Biochemist: The target is a nucleotidyltransferase from unclassified Desulfobacteraceae.

Target sequence: MKRFLQKNREKILQLAYKHGASDVRVFDNPNPDHQNQIGFLVNLDQGRTLLDQGGLLMDLQELLNCEVYVFTEKGLKDDYRKRILKQAVVL

Starting nanobody: QVQLVESGGALVQPGGSLRLSCAASGFPGIPVLSRWYRQAPGKEREWVAGMLSSGGRTSYEDSVKGRFTISRDDARNTVYLQMNSLKPEDTAVYYCNVWDGDNYWGQGTQVTVSS

Folding the sequences together gives this model.
Amino acid sequence: MKRFLQKNREKILQLAYKHGASDVRVFDNPNPDHQNQIGFLVNLDQGRTLLDQGGLLMDLQELLNCEVYVFTEKGLKDDYRKRILKQAVVL
Amino acid sequence: QVQLVESGGALVQPGGSLRLSCAASGFPGIPVLSRWYRQAPGKEREWVAGMLSSGGRTSYEDSVKGRFTISRDDARNTVYLQMNSLKPEDTAVYYCNVWDGDNYWGQGTQVTVSS
Repeated sequence: MKRFLQKNREKILQLAYKHGASDVRVFDNPNPDHQNQIGFLVNLDQGRTLLDQGGLLMDLQELLNCEVYVFTEKGLKDDYRKRILKQAVVL
Repeated sequence: QVQLVESGGALVQPGGSLRLSCAASGFPGIPVLSRWYRQAPGKEREWVAGMLSSGGRTSYEDSVKGRFTISRDDARNTVYLQMNSLKPEDTAVYYCNVWDGDNYWGQGTQVTVSS
């Protein structure tokens, strides 16, 4: 896990909570060029929508100043599912 | 399929203004999130601005706050970036991104700010 993620861990978790997200895990993008691309895997509470997911994504981009991706387990495509679940590390 | 085409990039003097456009075609709905990124030569691509839903919440990277404004026209399915008070450090290729659970990227438009 990158050091700046550890430094911002509490803020990231607060943003997740704000949007009804839990079980926050991080992973590298499957084809990242470098350090400004971060994947987040979260569980969204019942009743939350893509607007909540997009809002969380926007908040994380603003906080971290980098390319951010936010996924749910339901949103993982079969092609990537095993790799992302294996790679993802609890924050 | 989905195509995003950026336009409006040009050579301008410091202090000048430009308006970038990103026209979307083939998009399967109204995007939930629209964003602009930029990449200067030899640097990593960086986020510039984002807009959640049409007319919704906006957010900006600190160095562009107060100078850049993201907006969109839903009828034309077009995202804009109004860039004012341009500085040499704004020189980059600007990329449009839209997201509806999947990401879609344009090919970029060059902005050069130089005397």

Structural biologist: Every structure and outcome here is a computer prediction, with nothing measured in a lab.

Biochemist: Numbering each chain sequentially, the first mutant has R35→V in the binder's CDR1, with M51→V and S54→W in CDR2. What happens?

Structural biologist: Predicted binding is improved, and all three changes are carried forward. Binder W54 rests against target L51, where serine had no stable contact. V35 gives up arginine's hydrogen bond to target Q61, but binder W47 gains one. The added hydrophobic contact may help, though no change is tested alone.

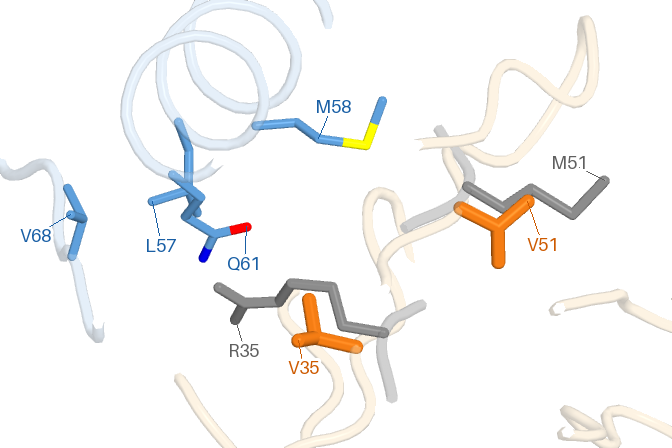
R35→V and M51→V near target M58 and Q61, with old side chains gray, new ones orange and target residues blue. Dashes in these pictures mark polar contacts in a single prediction; the text goes by what most predictions agree on, which may be fewer bonds.

Biochemist: What about V51→I on that design?

Structural biologist: It is predicted to be deleterious, so valine stays. Both side chains only graze target M58, and the contacts don't explain the loss.

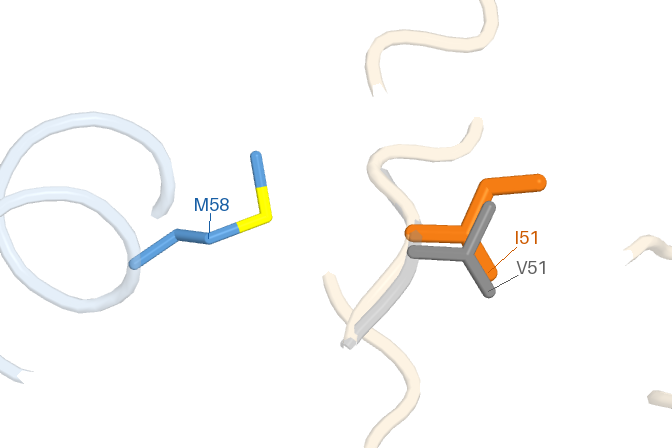
V51→I beside target M58.

Biochemist: And V51→G, with W99→M and D102→Q in CDR3?

Structural biologist: Predicted binding is greatly reduced. Binder W99 covers target L50, Q53, G54 and L57, whereas methionine keeps only Q53. The salt bridge from binder D102 to target K77 also becomes a hydrogen bond. Either loss could matter, as could glycine's flexibility.

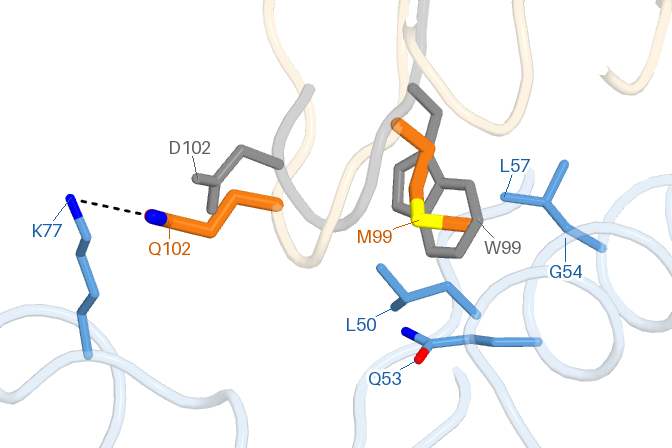
W99→M and D102→Q with target L50, Q53, G54, L57 and K77.

Biochemist: How do S53→A and S59→R in CDR2 fare?

Structural biologist: The pair is predicted to be beneficial, giving the best design so far. Binder S59 hydrogen-bonded to target E62; the longer, positive arginine forms salt bridges with target D59 and E62, plausibly outweighing its closeness to target K18. Binder A53 just brushes target L51.

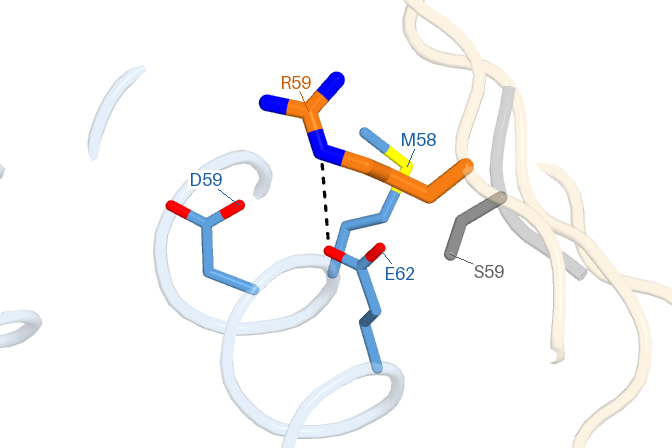
S59→R with target M58, D59 and E62.

Biochemist: What does L33→A do in CDR1?

Structural biologist: It sharply reduces predicted binding. Leucine lies against target L57 and M58, while alanine hardly reaches the target, probably leaving a hydrophobic gap.

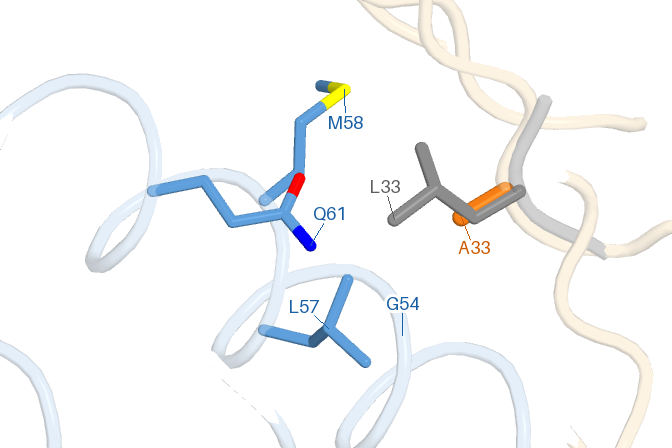
L33→A facing target G54, L57, M58 and Q61.

Biochemist: And L52→F in CDR2?

Structural biologist: That is predicted to be strongly deleterious. Phenylalanine meets target G54, G55 and M58 as leucine did, but the binder shifts, its L33 losing target L57 and its W47 losing the hydrogen bond to target Q61. The ring may be too bulky against this helix.

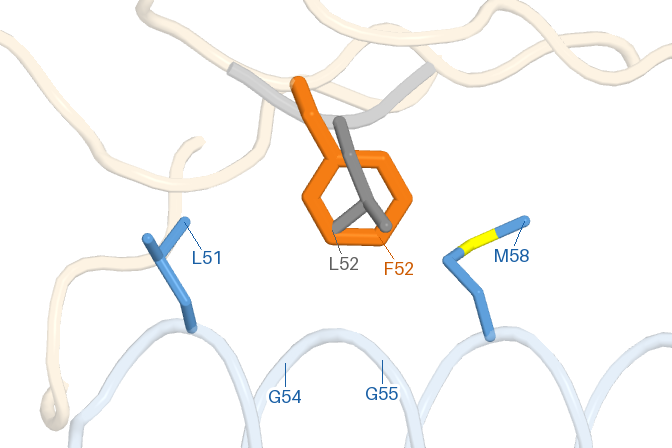
L52→F against target L51, G54, G55 and M58.

Biochemist: What comes of A53→M with R57→M, in the same loop?

Structural biologist: Predicted binding is much reduced. Binder M53 now touches target L57, and binder residue 57 leaves target M58 for F71 and G75. Such different partners suggest a rearranged interface, which I can't assign to either change.

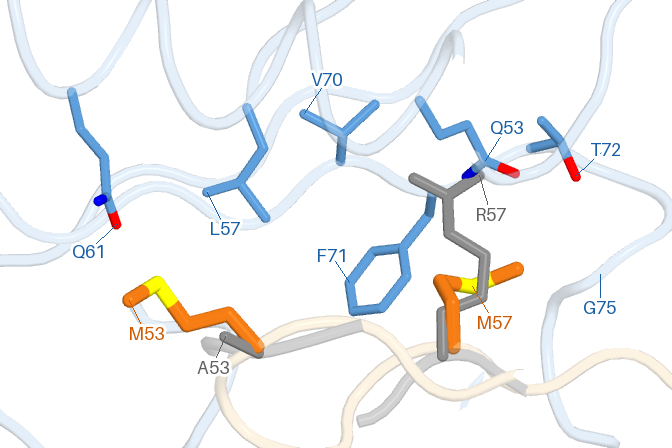
A53→M and R57→M near target L57, F71 and G75, with the old binder overlaid on the new pose.

Biochemist: Next is L33→Q, with D100→T in CDR3.

Structural biologist: This mutant is predicted to be highly deleterious. Glutamine keeps leucine's neighbours and adds hydrogen bonds to target Q61 and the M58 backbone, while binder residue 100 still skims target L50. Burying a polar group may cost more than those bonds repay, although D100→T could contribute.

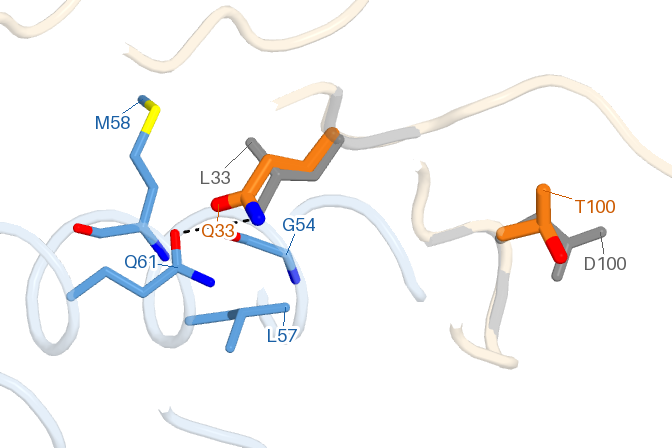
L33→Q and D100→T with target L57, M58 and Q61.

Biochemist: What if V51→M restores the original residue?

Structural biologist: Predicted binding is essentially unchanged, and valine is retained. Either residue makes only glancing contact with target M58.

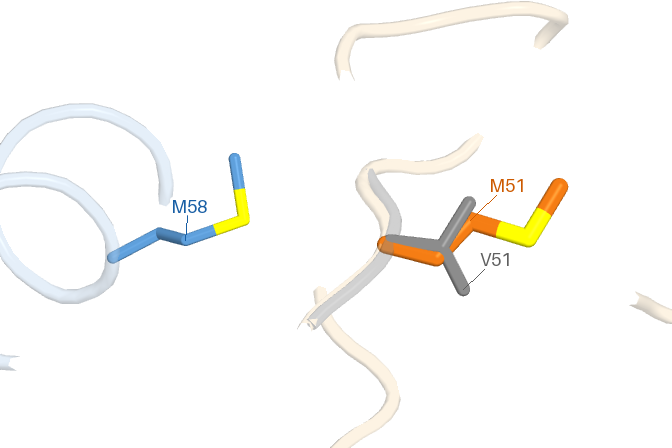
V51→M beside target M58.

Biochemist: And V51→F together with R59→Y?

Structural biologist: The combination is predicted to be about neutral and isn't kept. Binder F51 has no lasting target contact. Tyrosine loses arginine's salt bridges but lies against target M58 and hydrogen-bonds to target D59. Those contacts, or a new salt bridge between binder R45 and target E67, may compensate.

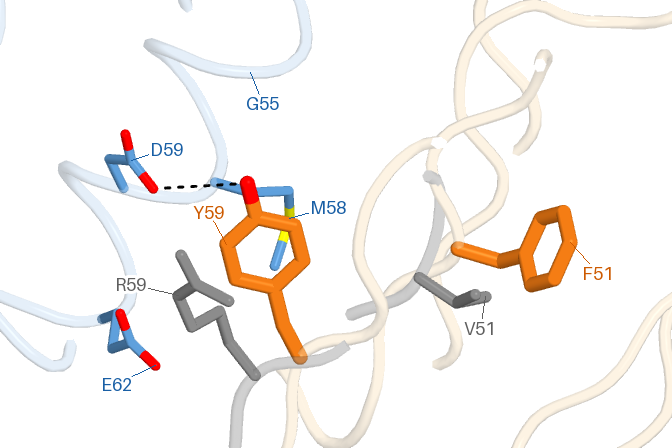
V51→F and R59→Y with target M58, D59 and E62.

Biochemist: How about V35→N with V51→I?

Structural biologist: Predicted binding is heavily reduced. The binder moves, losing contacts with target Q61, Y69 and H34. Neither changed position touches the target much, so the effect may come through the nanobody's own shape. Isoleucine was already unfavorable alone, leaving asparagine's share uncertain.

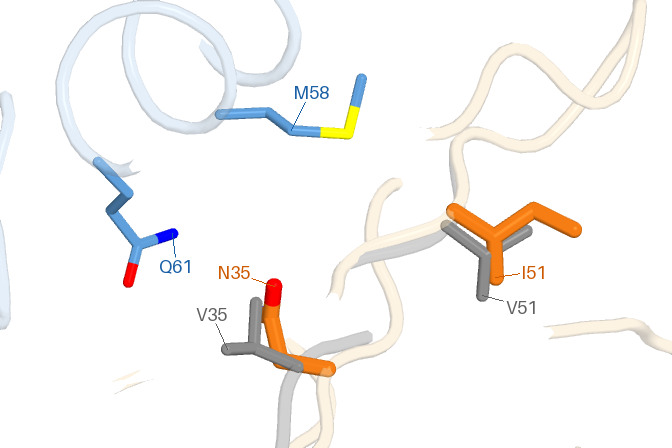
V35→N and V51→I near target M58 and Q61.

Biochemist: What happens when R59→Y comes with V32→M in CDR1?

Structural biologist: Together they are predicted to be severely deleterious. Binder residue 32 loses its hold on target L50 and L51, the pose changes, and binder Y59 ends up away from target D59 and E62. Since tyrosine was tolerated in another pairing, I suspect V32→M, but it isn't isolated.

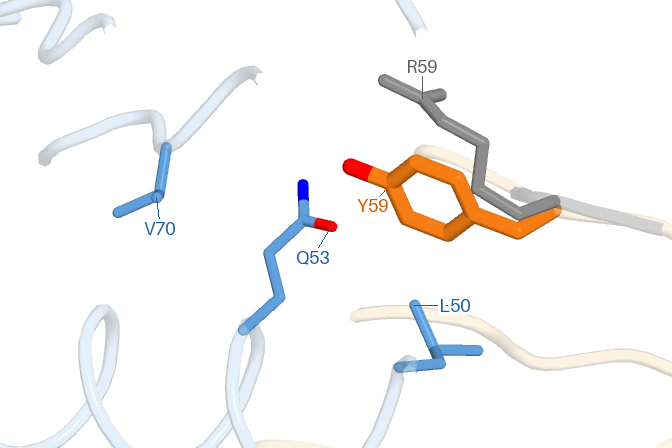
R59→Y near target L50, Q53 and V70, with the old binder overlaid on the new pose.

Biochemist: And the combination of V51→M, W54→D and R59→S?

Structural biologist: It reduces predicted binding. Aspartate puts a charge against hydrophobic target L51, while serine trades salt bridges to target D59 and E62 for a hydrogen bond to E62. V51→M was neutral alone, so the other changes are likelier causes.

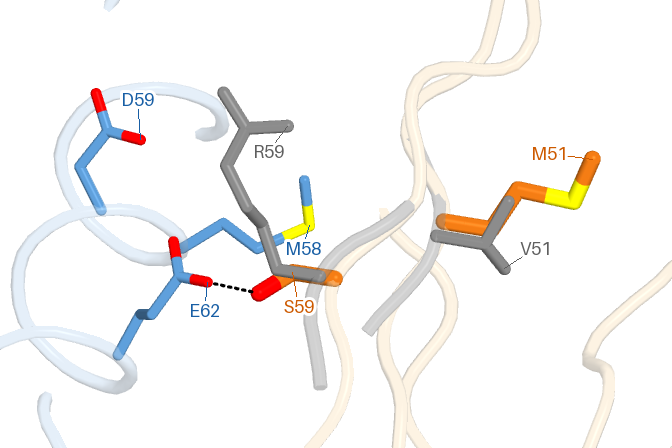
V51→M and R59→S with target M58, D59 and E62.

Biochemist: What does N103→M do in CDR3?

Structural biologist: Predicted binding is improved, making this the best design so far. Methionine keeps the contact with target Y69 and also reaches target L57, so a longer, nonpolar side chain seems to suit that patch. Binder Y37 also gains contacts with target Q61 and C66, including a hydrogen bond to the C66 backbone.

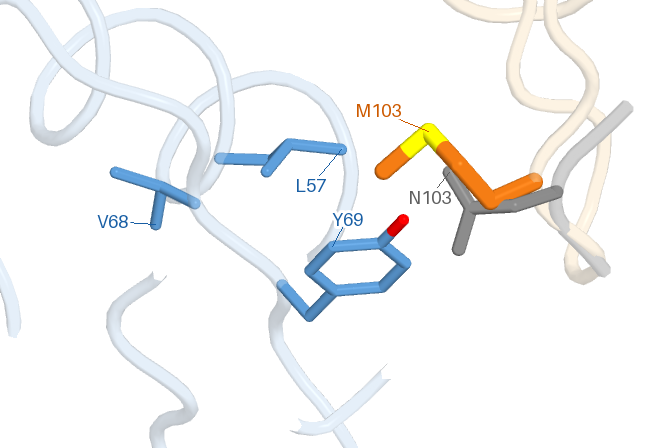
N103→M with target L57, V68 and Y69.

Biochemist: What about G50→F in CDR2 and G101→V in CDR3?

Structural biologist: They are predicted to be strongly deleterious as a pair. Binder F50 and V101 settle against target M58 and L50 respectively, which the glycines scarcely touched, but binder Y37 loses target C66 and E67. Added bulk may disturb the fit, or the backbone may need glycine's freedom.

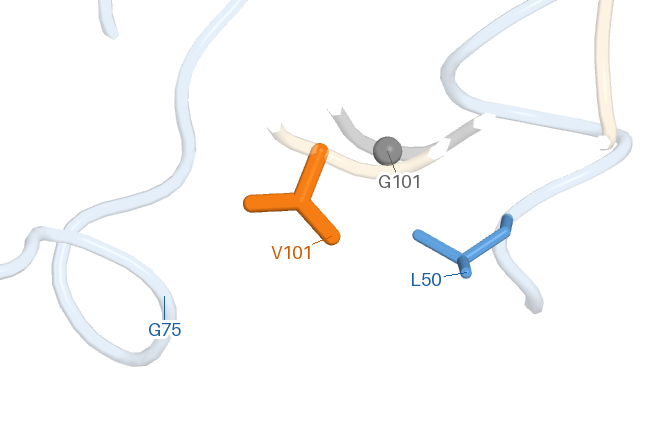
G101→V near target L50 and G75.

Biochemist: And R59→S by itself?

Structural biologist: Predicted binding is reduced, so arginine stays. Serine still touches target M58, but offers target E62 a hydrogen bond in place of a salt bridge. This isolates a contribution from arginine, probably through its reach and charge.

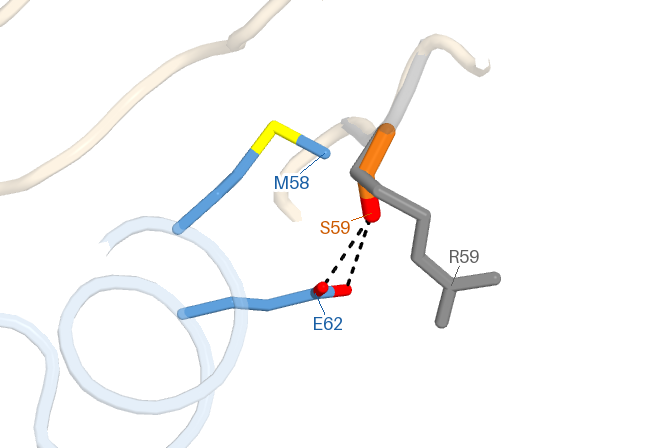
R59→S with target M58 and E62.

Biochemist: Which design is best overall?

Structural biologist: The one carrying R35→V, M51→V, S53→A, S54→W, S59→R and N103→M. Its predicted binding is greatly improved over the start, and its interface is modelled with confidence.

Final sequence: QVQLVESGGALVQPGGSLRLSCAASGFPGIPVLSVWYRQAPGKEREWVAGVLAWGGRTRYEDSVKGRFTISRDDARNTVYLQMNSLKPEDTAVYYCNVWDGDMYWGQGTQVTVSS

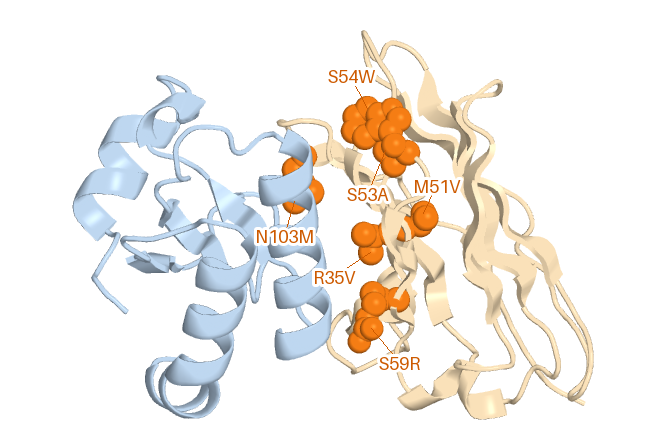
The whole final complex, with the target pale blue, the binder pale orange and side chains that differ from the start as orange spheres.

Biochemist: So what does this target want from a binder?

Structural biologist: The predictions favor hydrophobic cover for the target's helical face from L50 to M58, supplied by binder V32, L33, L52, W54, W99 and M103. Single changes support leucine over alanine at binder position 33, leucine over phenylalanine at 52, and methionine over asparagine at 103. Evidence for the others comes from combined changes.

Around that patch, the models favor complementary charges: binder R59 pairs with target E62, binder R57 with target D59, and binder D102 with target K77. The binder's framework adds hydrogen bonds from Y37 and W47 to target C66 and Q61.

The predictions argue against isoleucine at binder position 51, where valine and methionine serve about equally. Less certainly, they discourage polar residues at binder positions 33 and 35, a negative charge at 54, and replacing both glycines at 50 and 101 with larger residues. Extra contacts seem to help most when they suit the local chemistry and preserve the existing fit.